Editing a minibinder against a Burkholderia DsbD domain protein

The target is a protein-disulfide reductase DsbD N-terminal domain-containing protein from Burkholderia.

Target sequence: MEDRKLARRALLTWLAASCVLAVLPNARAESELLSPEEAFRVSARLVNAKTVELDYIIAPGYHLYRGRLAFVTDNAAVRVISVSVPPPESAFDAALGERTEFYAGRVTVRVILSGPNVPVRLTARGQGCAVGRVCYPPFSRTFYVPSMKGAKG

Starting binder: QEQQLQEESSTMEAEWNEDEDMEKLLNYLKFLRRERSSSSSSSDDDDDDDDDDDDDEELLRELLKIRRKMRRWIEESKKKQ

Predicted complex (target, then binder):
């Protein structure tokens, strides 16, 4: 019985300390730009011998332009024959003076390759902005795509 | 059977140093600041923080800091590869 009261006091002390720590970082975090790797996270999965899915995780407050997405390989015999993107958001950007199409949050892009089943490097190009602040330079992410031995059926 | 792919490199293009891109970015930032001032100036008489004439210089300094930070990120990205 007596040890439970001590445990309750220790628990309340831990909760109070957690609240104080959560408040301090808030004072400056909103004004700092994320690094490009934090703002536009990209990973890739080989789904089958010809299909690569790229997952984009776009930080809150950032947009990824649809029109700047491009995908190429380092082997002329292995071509990108299809790029499937979800429907983008669209808005008139008064600062650019044109309509822009963009993504926010999570986006999966499916890339279909054609040609021999050999290892290649797939380069995904993109560009995005911190909304209301600045647009980042175009970036490229290069992934090694091994030859796929195929799944067993 | 899905396979996570290894990222071999991550680069940013340094072509962002053209004068035209800088001017567009500066105009975009000025437009955003003017929009904020317009939306809040209708009732902000009692507490003027800053002089708007100095905003262009501070905006240019912010832009230059952003460019240096992005150049540093580009260089660090190359070293991580």
């Amino acid at each position: 019985m007596e040890d439970r009261k001590l445990a309750r006091r220790a628990l309340l002390t831990w909760l109070a300390a957690s609240c104080v720590l959560a408040v301090l970082p808030n004072a400056r975090a909103e004004s700092e730009l994320l690094s490009p790797e934090e703002a536009f996270r990209v990973s890739a999965r080989l789904v089958n011998a010809k299909t690569v899915e790229l997952d984009y995780i776009i930080a809150p407050g950032y947009h990824l332009y649809r029109g700047r997405l491009a995908f190429v390989t380092d082997n002329a015999a292995v071509r990108v024959i299809s790029v499937s993107v979800p429907p983008p958001e669209s808005a008139f950007d008064a600062a650019l003076g044109e309509r822009t199409e963009f993504y926010a949050g999570r986006v999966t892009v499916r890339v279909i390759l054609s040609g021999p089943n050999v290892p290649v490097r797939l380069t995904a190009r993109g560009q995005g902005c911190a909304v209301g602040r600045v647009c980042y330079p175009p970036f490229s992410r290069t992934f090694y795509v091994p030859s796929m031995k195929g799944a067993k059926g | 059977q899905e396979q996570q792919l290894q990222e071999e490199s991550s680069t940013m293009e340094a072509e962002w140093n053209e004068d035209e891109d800088m001017e567009k970015l500066l105009n975009y930032l000025k437009f955003l600041r003017r929009e904020r001032s317009s939306s809040s100036s209708s009732s902000d008489d009692d507490d003027d923080d800053d002089d708007d004439d100095d905003d262009d210089e501070e905006l240019l300094r912010e832009l230059l800091k952003i460019r240096r930070k992005m150049r540093r990120w580009i260089e660090e990205s190359k070293k991580k590869q």

All structures and binding outcomes here are computed, not measured.

The first variant is L5W/E7L, in the binder's N-terminal loop. The starting design has no reliable placement on the target, so neither old residue has known contacts. With L5W/E7L, the binder likely ranks below the starting design, which remains the incumbent. The variant cannot be placed reliably either, leaving no contacts to explain the drop.

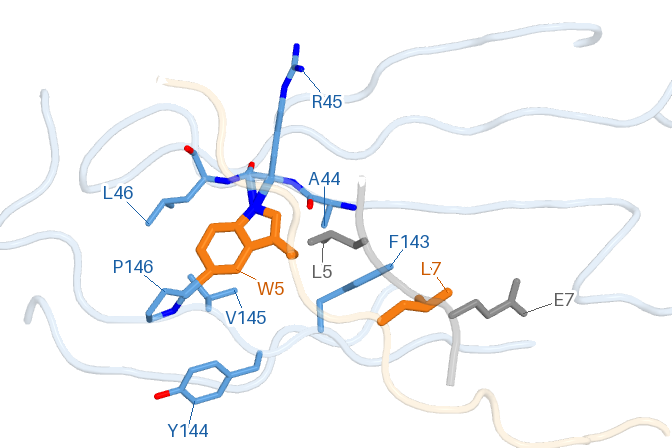
L5W/E7L near target A44, L46 and F143, with the old binder laid onto the new pose; old side chains are gray, new ones orange and target residues blue. Only one of the repeated predictions is pictured each time, with dashes for its possible hydrogen bonds; the text counts only contacts that most of the models share.

Q4S shortens a polar side chain in the same loop, again with no known contacts. Following Q4S, the binder is predicted to bind about as strongly as before. Its placement stays uncertain, and the edit is not kept.

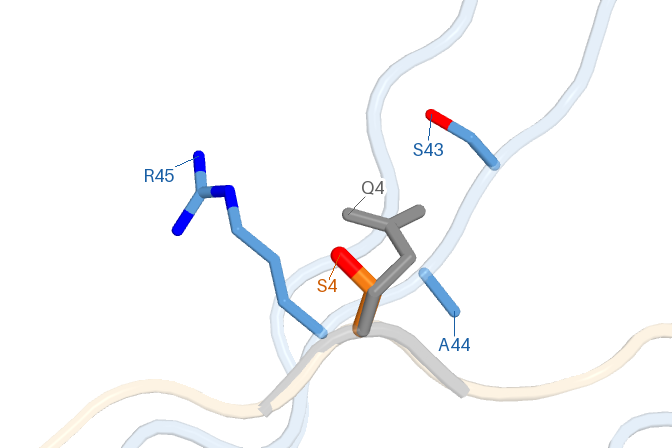
Q4S beside target S43, A44 and R45.

Y28R replaces a tyrosine in the binder's first helix, whose partners are also unknown. Against the incumbent, the predicted advantage goes to the variant. The binder now settles into a credible pose, with R28 against the target's A95. That loop residue follows the acidic D93, so a long, positive side chain plausibly suits the area. Y28R becomes the incumbent.

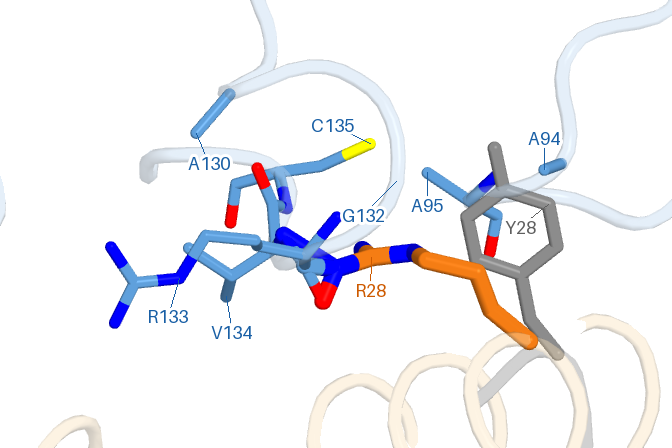
Y28R near target A94, A95 and R133, with the old binder laid onto the new pose.

E57D shortens an acidic residue in the binder's second helix that has no consistent contact with the target. When E57D is introduced, predicted binding is essentially unchanged. D57 finds no partner either, which probably explains the tie. The incumbent stands.

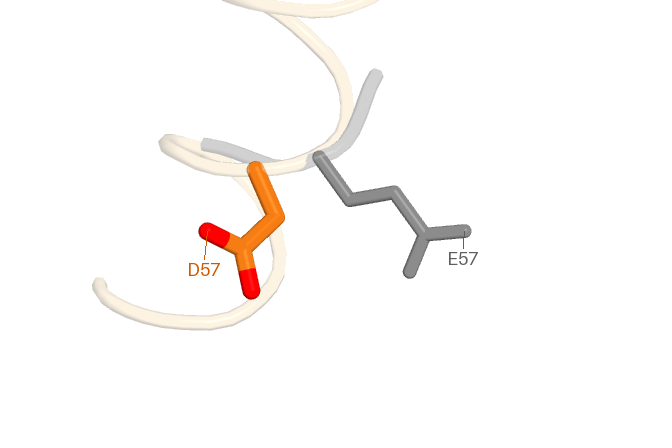
E57D, with the old binder laid onto the new pose and no target residue close enough to draw.

Next is L5V/D56S. Binder L5 makes a backbone hydrogen bond with the target's A44 and nestles among A44, R45, L46, V52, F143 and V145, while binder D56, in the second helix, has no lasting contact. With both edits, modelled binding comes out weaker than for the incumbent. The pose is no longer reliable. Valine may be too short to fill this largely hydrophobic site, though D56S could contribute. Neither edit is kept.

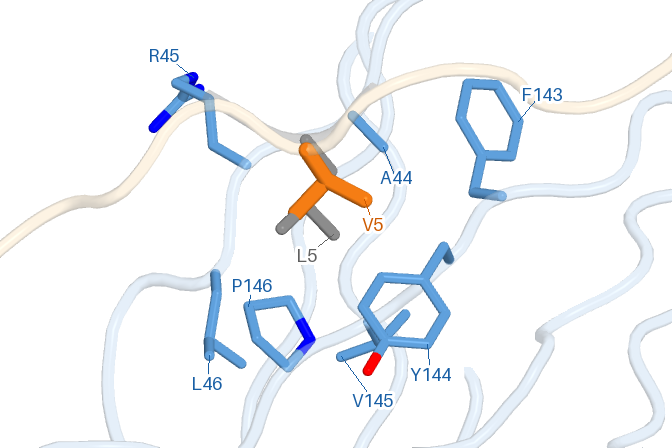
L5V among target A44, L46, F143 and V145.

E57Y puts an aromatic ring in place of the binder's unengaged E57. The edit seems not to matter for predicted binding. The binder sits differently in the model, but Y57 gains no steady partner, so this position appears to offer little. The incumbent is unchanged.

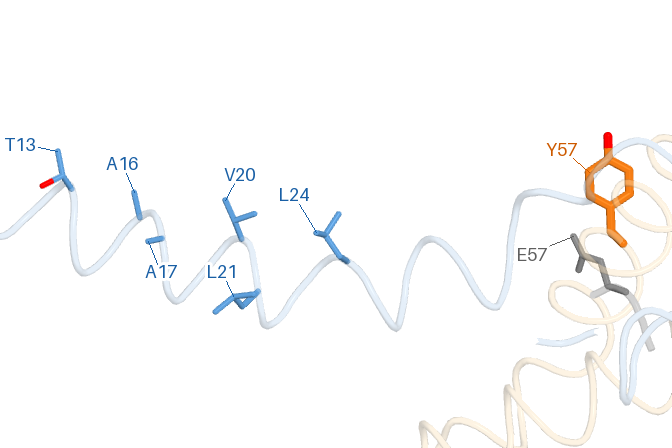
E57Y with target A16, A17, V20 and L21.

D21F replaces an aspartate in the first helix that makes no regular contact with the target. With D21F, the binder likely ranks far above the incumbent. F21 rests on the target's V134 and P137, and binder S10 gains contact with target R141. Valine and proline offer a nonpolar surface that a phenyl ring can cover and a carboxylate would suit poorly, the probable source of the gain. D21F is carried forward.

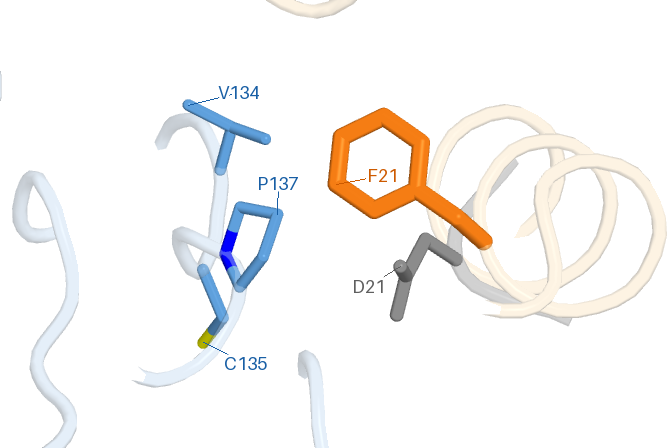
D21F beside target V134, C135 and P137.

S9K falls in the binder's short strand, where S9 pairs backbone to backbone with the target's T142 and also hydrogen-bonds to it through a side chain. Following S9K, the binder is predicted to bind far more weakly. It loses its defined placement. A long, charged lysine probably cannot reproduce serine's close hydrogen bond and may disturb the strand pairing. S9 stays.

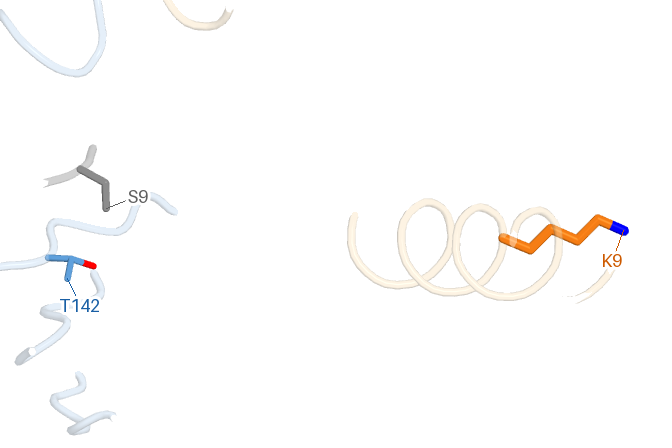
S9K at target T142, with the variant laid onto the earlier design's pose.

L5E/K24I changes the binder leucine that sits among target A44, L46, V52, F143 and V145, along with a first-helix lysine that has no stable contact. In predicted binding, the incumbent has a large advantage. The variant has no trustworthy pose. Burying a carboxylate in a hydrophobic site is costly and is the likelier cause, although K24I is not tested alone. Both edits are dropped.

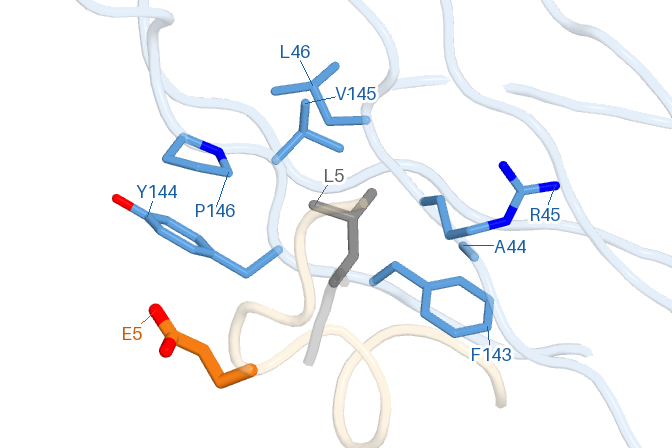
L5E near target L46, F143 and V145, with the variant laid onto the earlier design's pose.

F21I/L25F edits the first helix, where binder F21 covers target V134 and P137 and binder L25 also touches V134. When the pair is introduced, predicted binding is greatly weakened. F25 still meets V134, but I21 holds no steady contact, and binder K69 loses target L33. Isoleucine may lack the reach and flat face of phenylalanine, or the ring at 25 may crowd the interface. The incumbent stands.

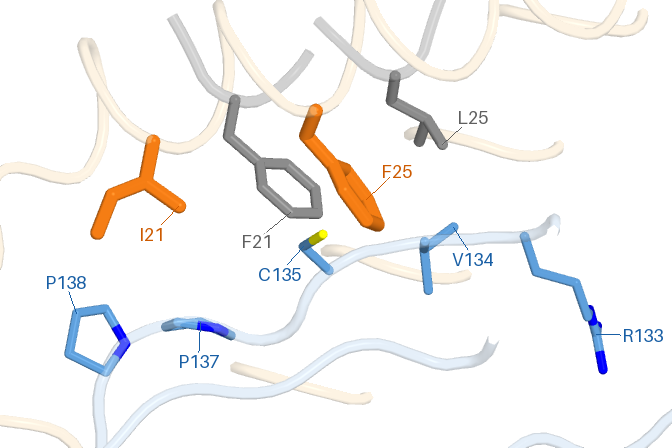
F21I/L25F near target V134, C135 and P137.

Q6H changes a binder loop residue whose backbone hydrogen-bonds to that of target Y144. With Q6H, computed binding comes out about equal to the incumbent's. H6 keeps the bond, as expected for a contact that does not use the side chain. The edit is not adopted.

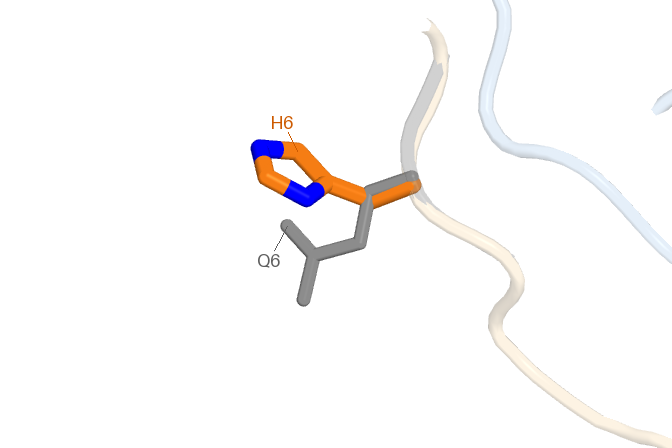
Q6H, with no target residue close enough to draw.

F31S/E62Y edits both helices. Binder F31 leans on target A94, and binder E62 forms a salt bridge with target R133. Together the edits seem to hurt predicted binding. S31 no longer holds A94, and Y62 only grazes R133. Losing the nonpolar contact, the charge pair or both could account for the decline. Neither edit is kept.

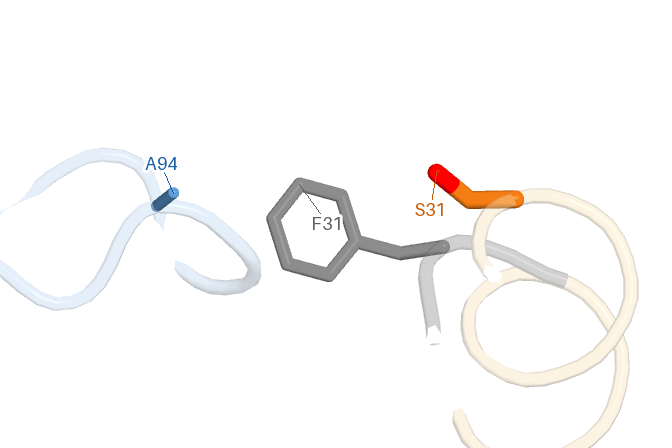
F31S beside target A94.

R28I replaces the binder arginine, which in the current incumbent forms a salt bridge with target D93, lies against A95 and hydrogen-bonds to the backbone of R133. With R28I, the binder likely ranks far below the incumbent. I28 merely brushes R133, and binder K69 loses target L33. Arginine's advantage over both tyrosine and isoleucine suggests that this site needs reach combined with positive charge and hydrogen-bond donors. R28 stays.

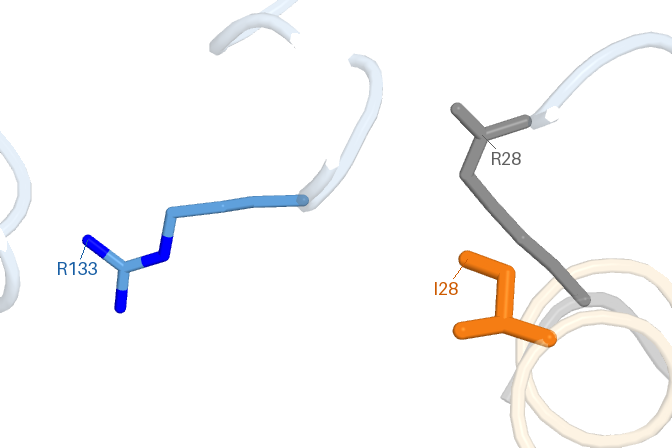
R28I near target R133, with the old binder laid onto the new pose.

E8V is in the binder's strand. E8 touches target R121 and Y144, forms a salt bridge with R121 and pairs with the backbone of T142. Following E8V, the binder is expected to bind about as strongly as before. V8 keeps the backbone bond and touches R121 and T142, while binder S10 loses target R141. The salt bridge appears dispensable, or perhaps valine's preference for strands compensates. The incumbent is retained.

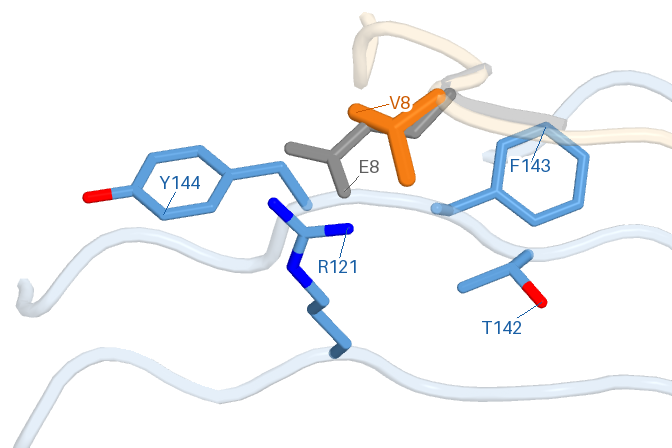
E8V with target R121, T142 and Y144.

In E13D/L25N, binder E13 is a loop residue that touches target P138 and hydrogen-bonds to it through the backbone, and binder L25 rests on target V134. The predicted advantage goes to the variant. D13 keeps the same contacts, while N25 stays on V134 and adds a hydrogen bond to the backbone of target C135. Binder L29 gains target R133, though binder E62 loses its salt bridge to R133 and binder K69 loses target L33. The amide's new bond is a plausible reason for the gain, but the edits are not separated. Both enter the incumbent.

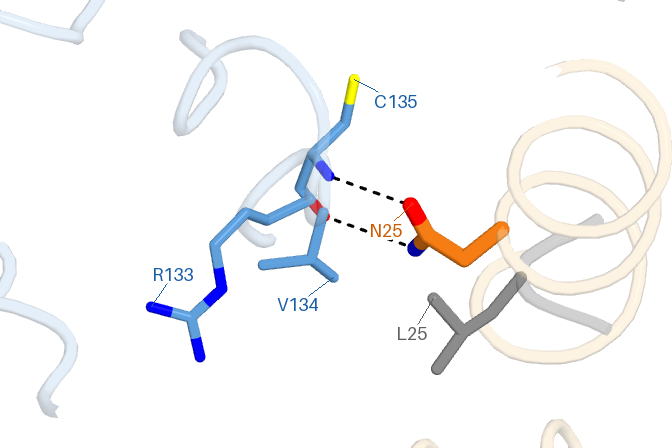
L25N beside target R133, V134 and C135.

M12Y changes the binder strand residue that lies against target P36 and P137. When M12Y is introduced, modelled binding is essentially unchanged. Y12 keeps P36, trades P137 for F139 and hydrogen-bonds to target E37. Binder E7 gains target R141, but binder F21 loses target V134. The gains and losses may cancel, and M12 stays.

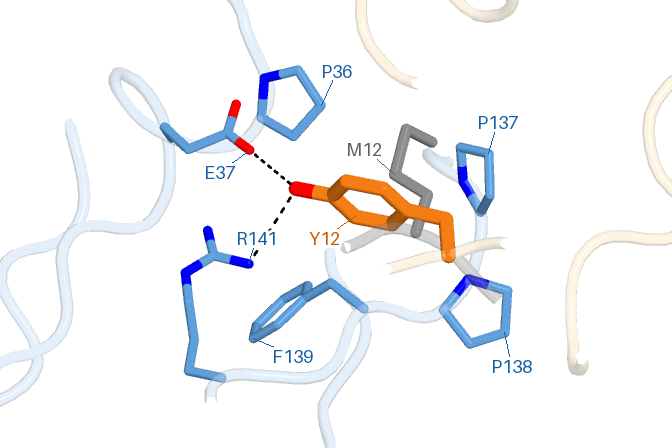
M12Y among target P36, E37, P137 and F139.

F31V/L32A shrinks neighbouring residues in the first helix. Binder F31 now touches target A94 and A95, and binder L32 touches target G132. With these edits, predicted binding comes out stronger than for the incumbent. V31 keeps both alanines, while A32 scarcely reaches G132. Binder N27 gains a hydrogen bond to the backbone of target A95, and binder E62 regains its salt bridge with target R133. Less bulk may let the helix seat better, with valine keeping a nonpolar contact that serine lacked. The pair is carried forward, with neither edit credited alone.

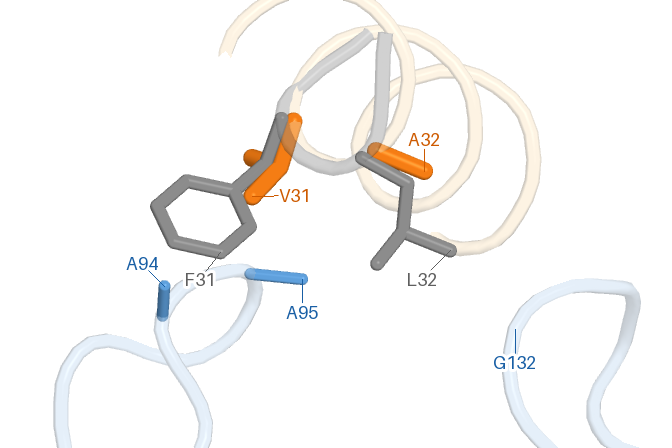
F31V/L32A near target A94, A95 and G132.

S37K adds a positive charge at a first-helix binder position with no persistent target contact. It seems not to matter for predicted binding. K37 also stays unengaged, the likely reason for the tie, and it is not kept.

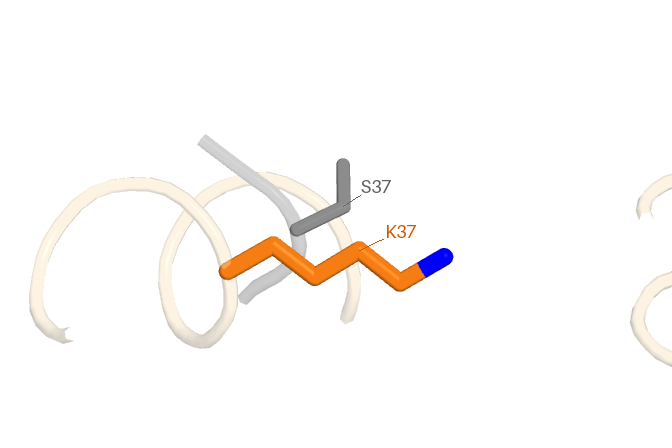
S37K, with no target residue close enough to draw.

The best design overall carries E13D/D21F/L25N/Y28R/F31V/L32A. It is predicted to bind far better than the starting design, and its modelled interface is well defined.

Final binder: QEQQLQEESSTMDAEWNEDEFMEKNLNRLKVARRERSSSSSSSDDDDDDDDDDDDDEELLRELLKIRRKMRRWIEESKKKQ

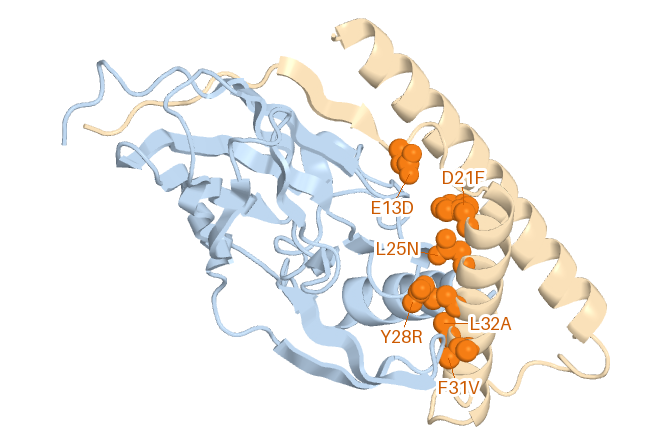
The whole final complex, with the target pale blue, the binder pale orange and side chains that differ from the start as orange spheres.

The predictions favor a binder whose extended N-terminal segment makes backbone hydrogen bonds with target A44, L46, Y144, T142, S140 and P138. Along it, they favor leucine at binder position 5, in the hydrophobic site around target L46, V52, F143 and V145, and a small hydrogen-bonding serine at 9, facing target T142. Binder positions 6, 8 and 12 tolerate the replacements tried.

In the first helix, the clearest preferences are an aromatic ring at 21, over target V134 and P137, and arginine at 28, reaching target D93. With support only from paired edits, the predictions also favor asparagine at 25 for the target's C135 backbone, a compact nonpolar residue at 31 against target A94 and A95, and a small one at 32. In the second helix, binder I66, M70 and W73 together cover target L33, V134, Y136 and P137, and binder E62 and K80 pair with target R133 and E37, though none of these is tested alone.

The predictions disfavor lysine at binder position 9 and isoleucine at 28. They also argue against replacing L5, swapping F21 for isoleucine or making position 31 polar, although those changes always come with a second edit. Edits at binder positions 37 and 57, which make no steady contact with the target, bring no predicted gain.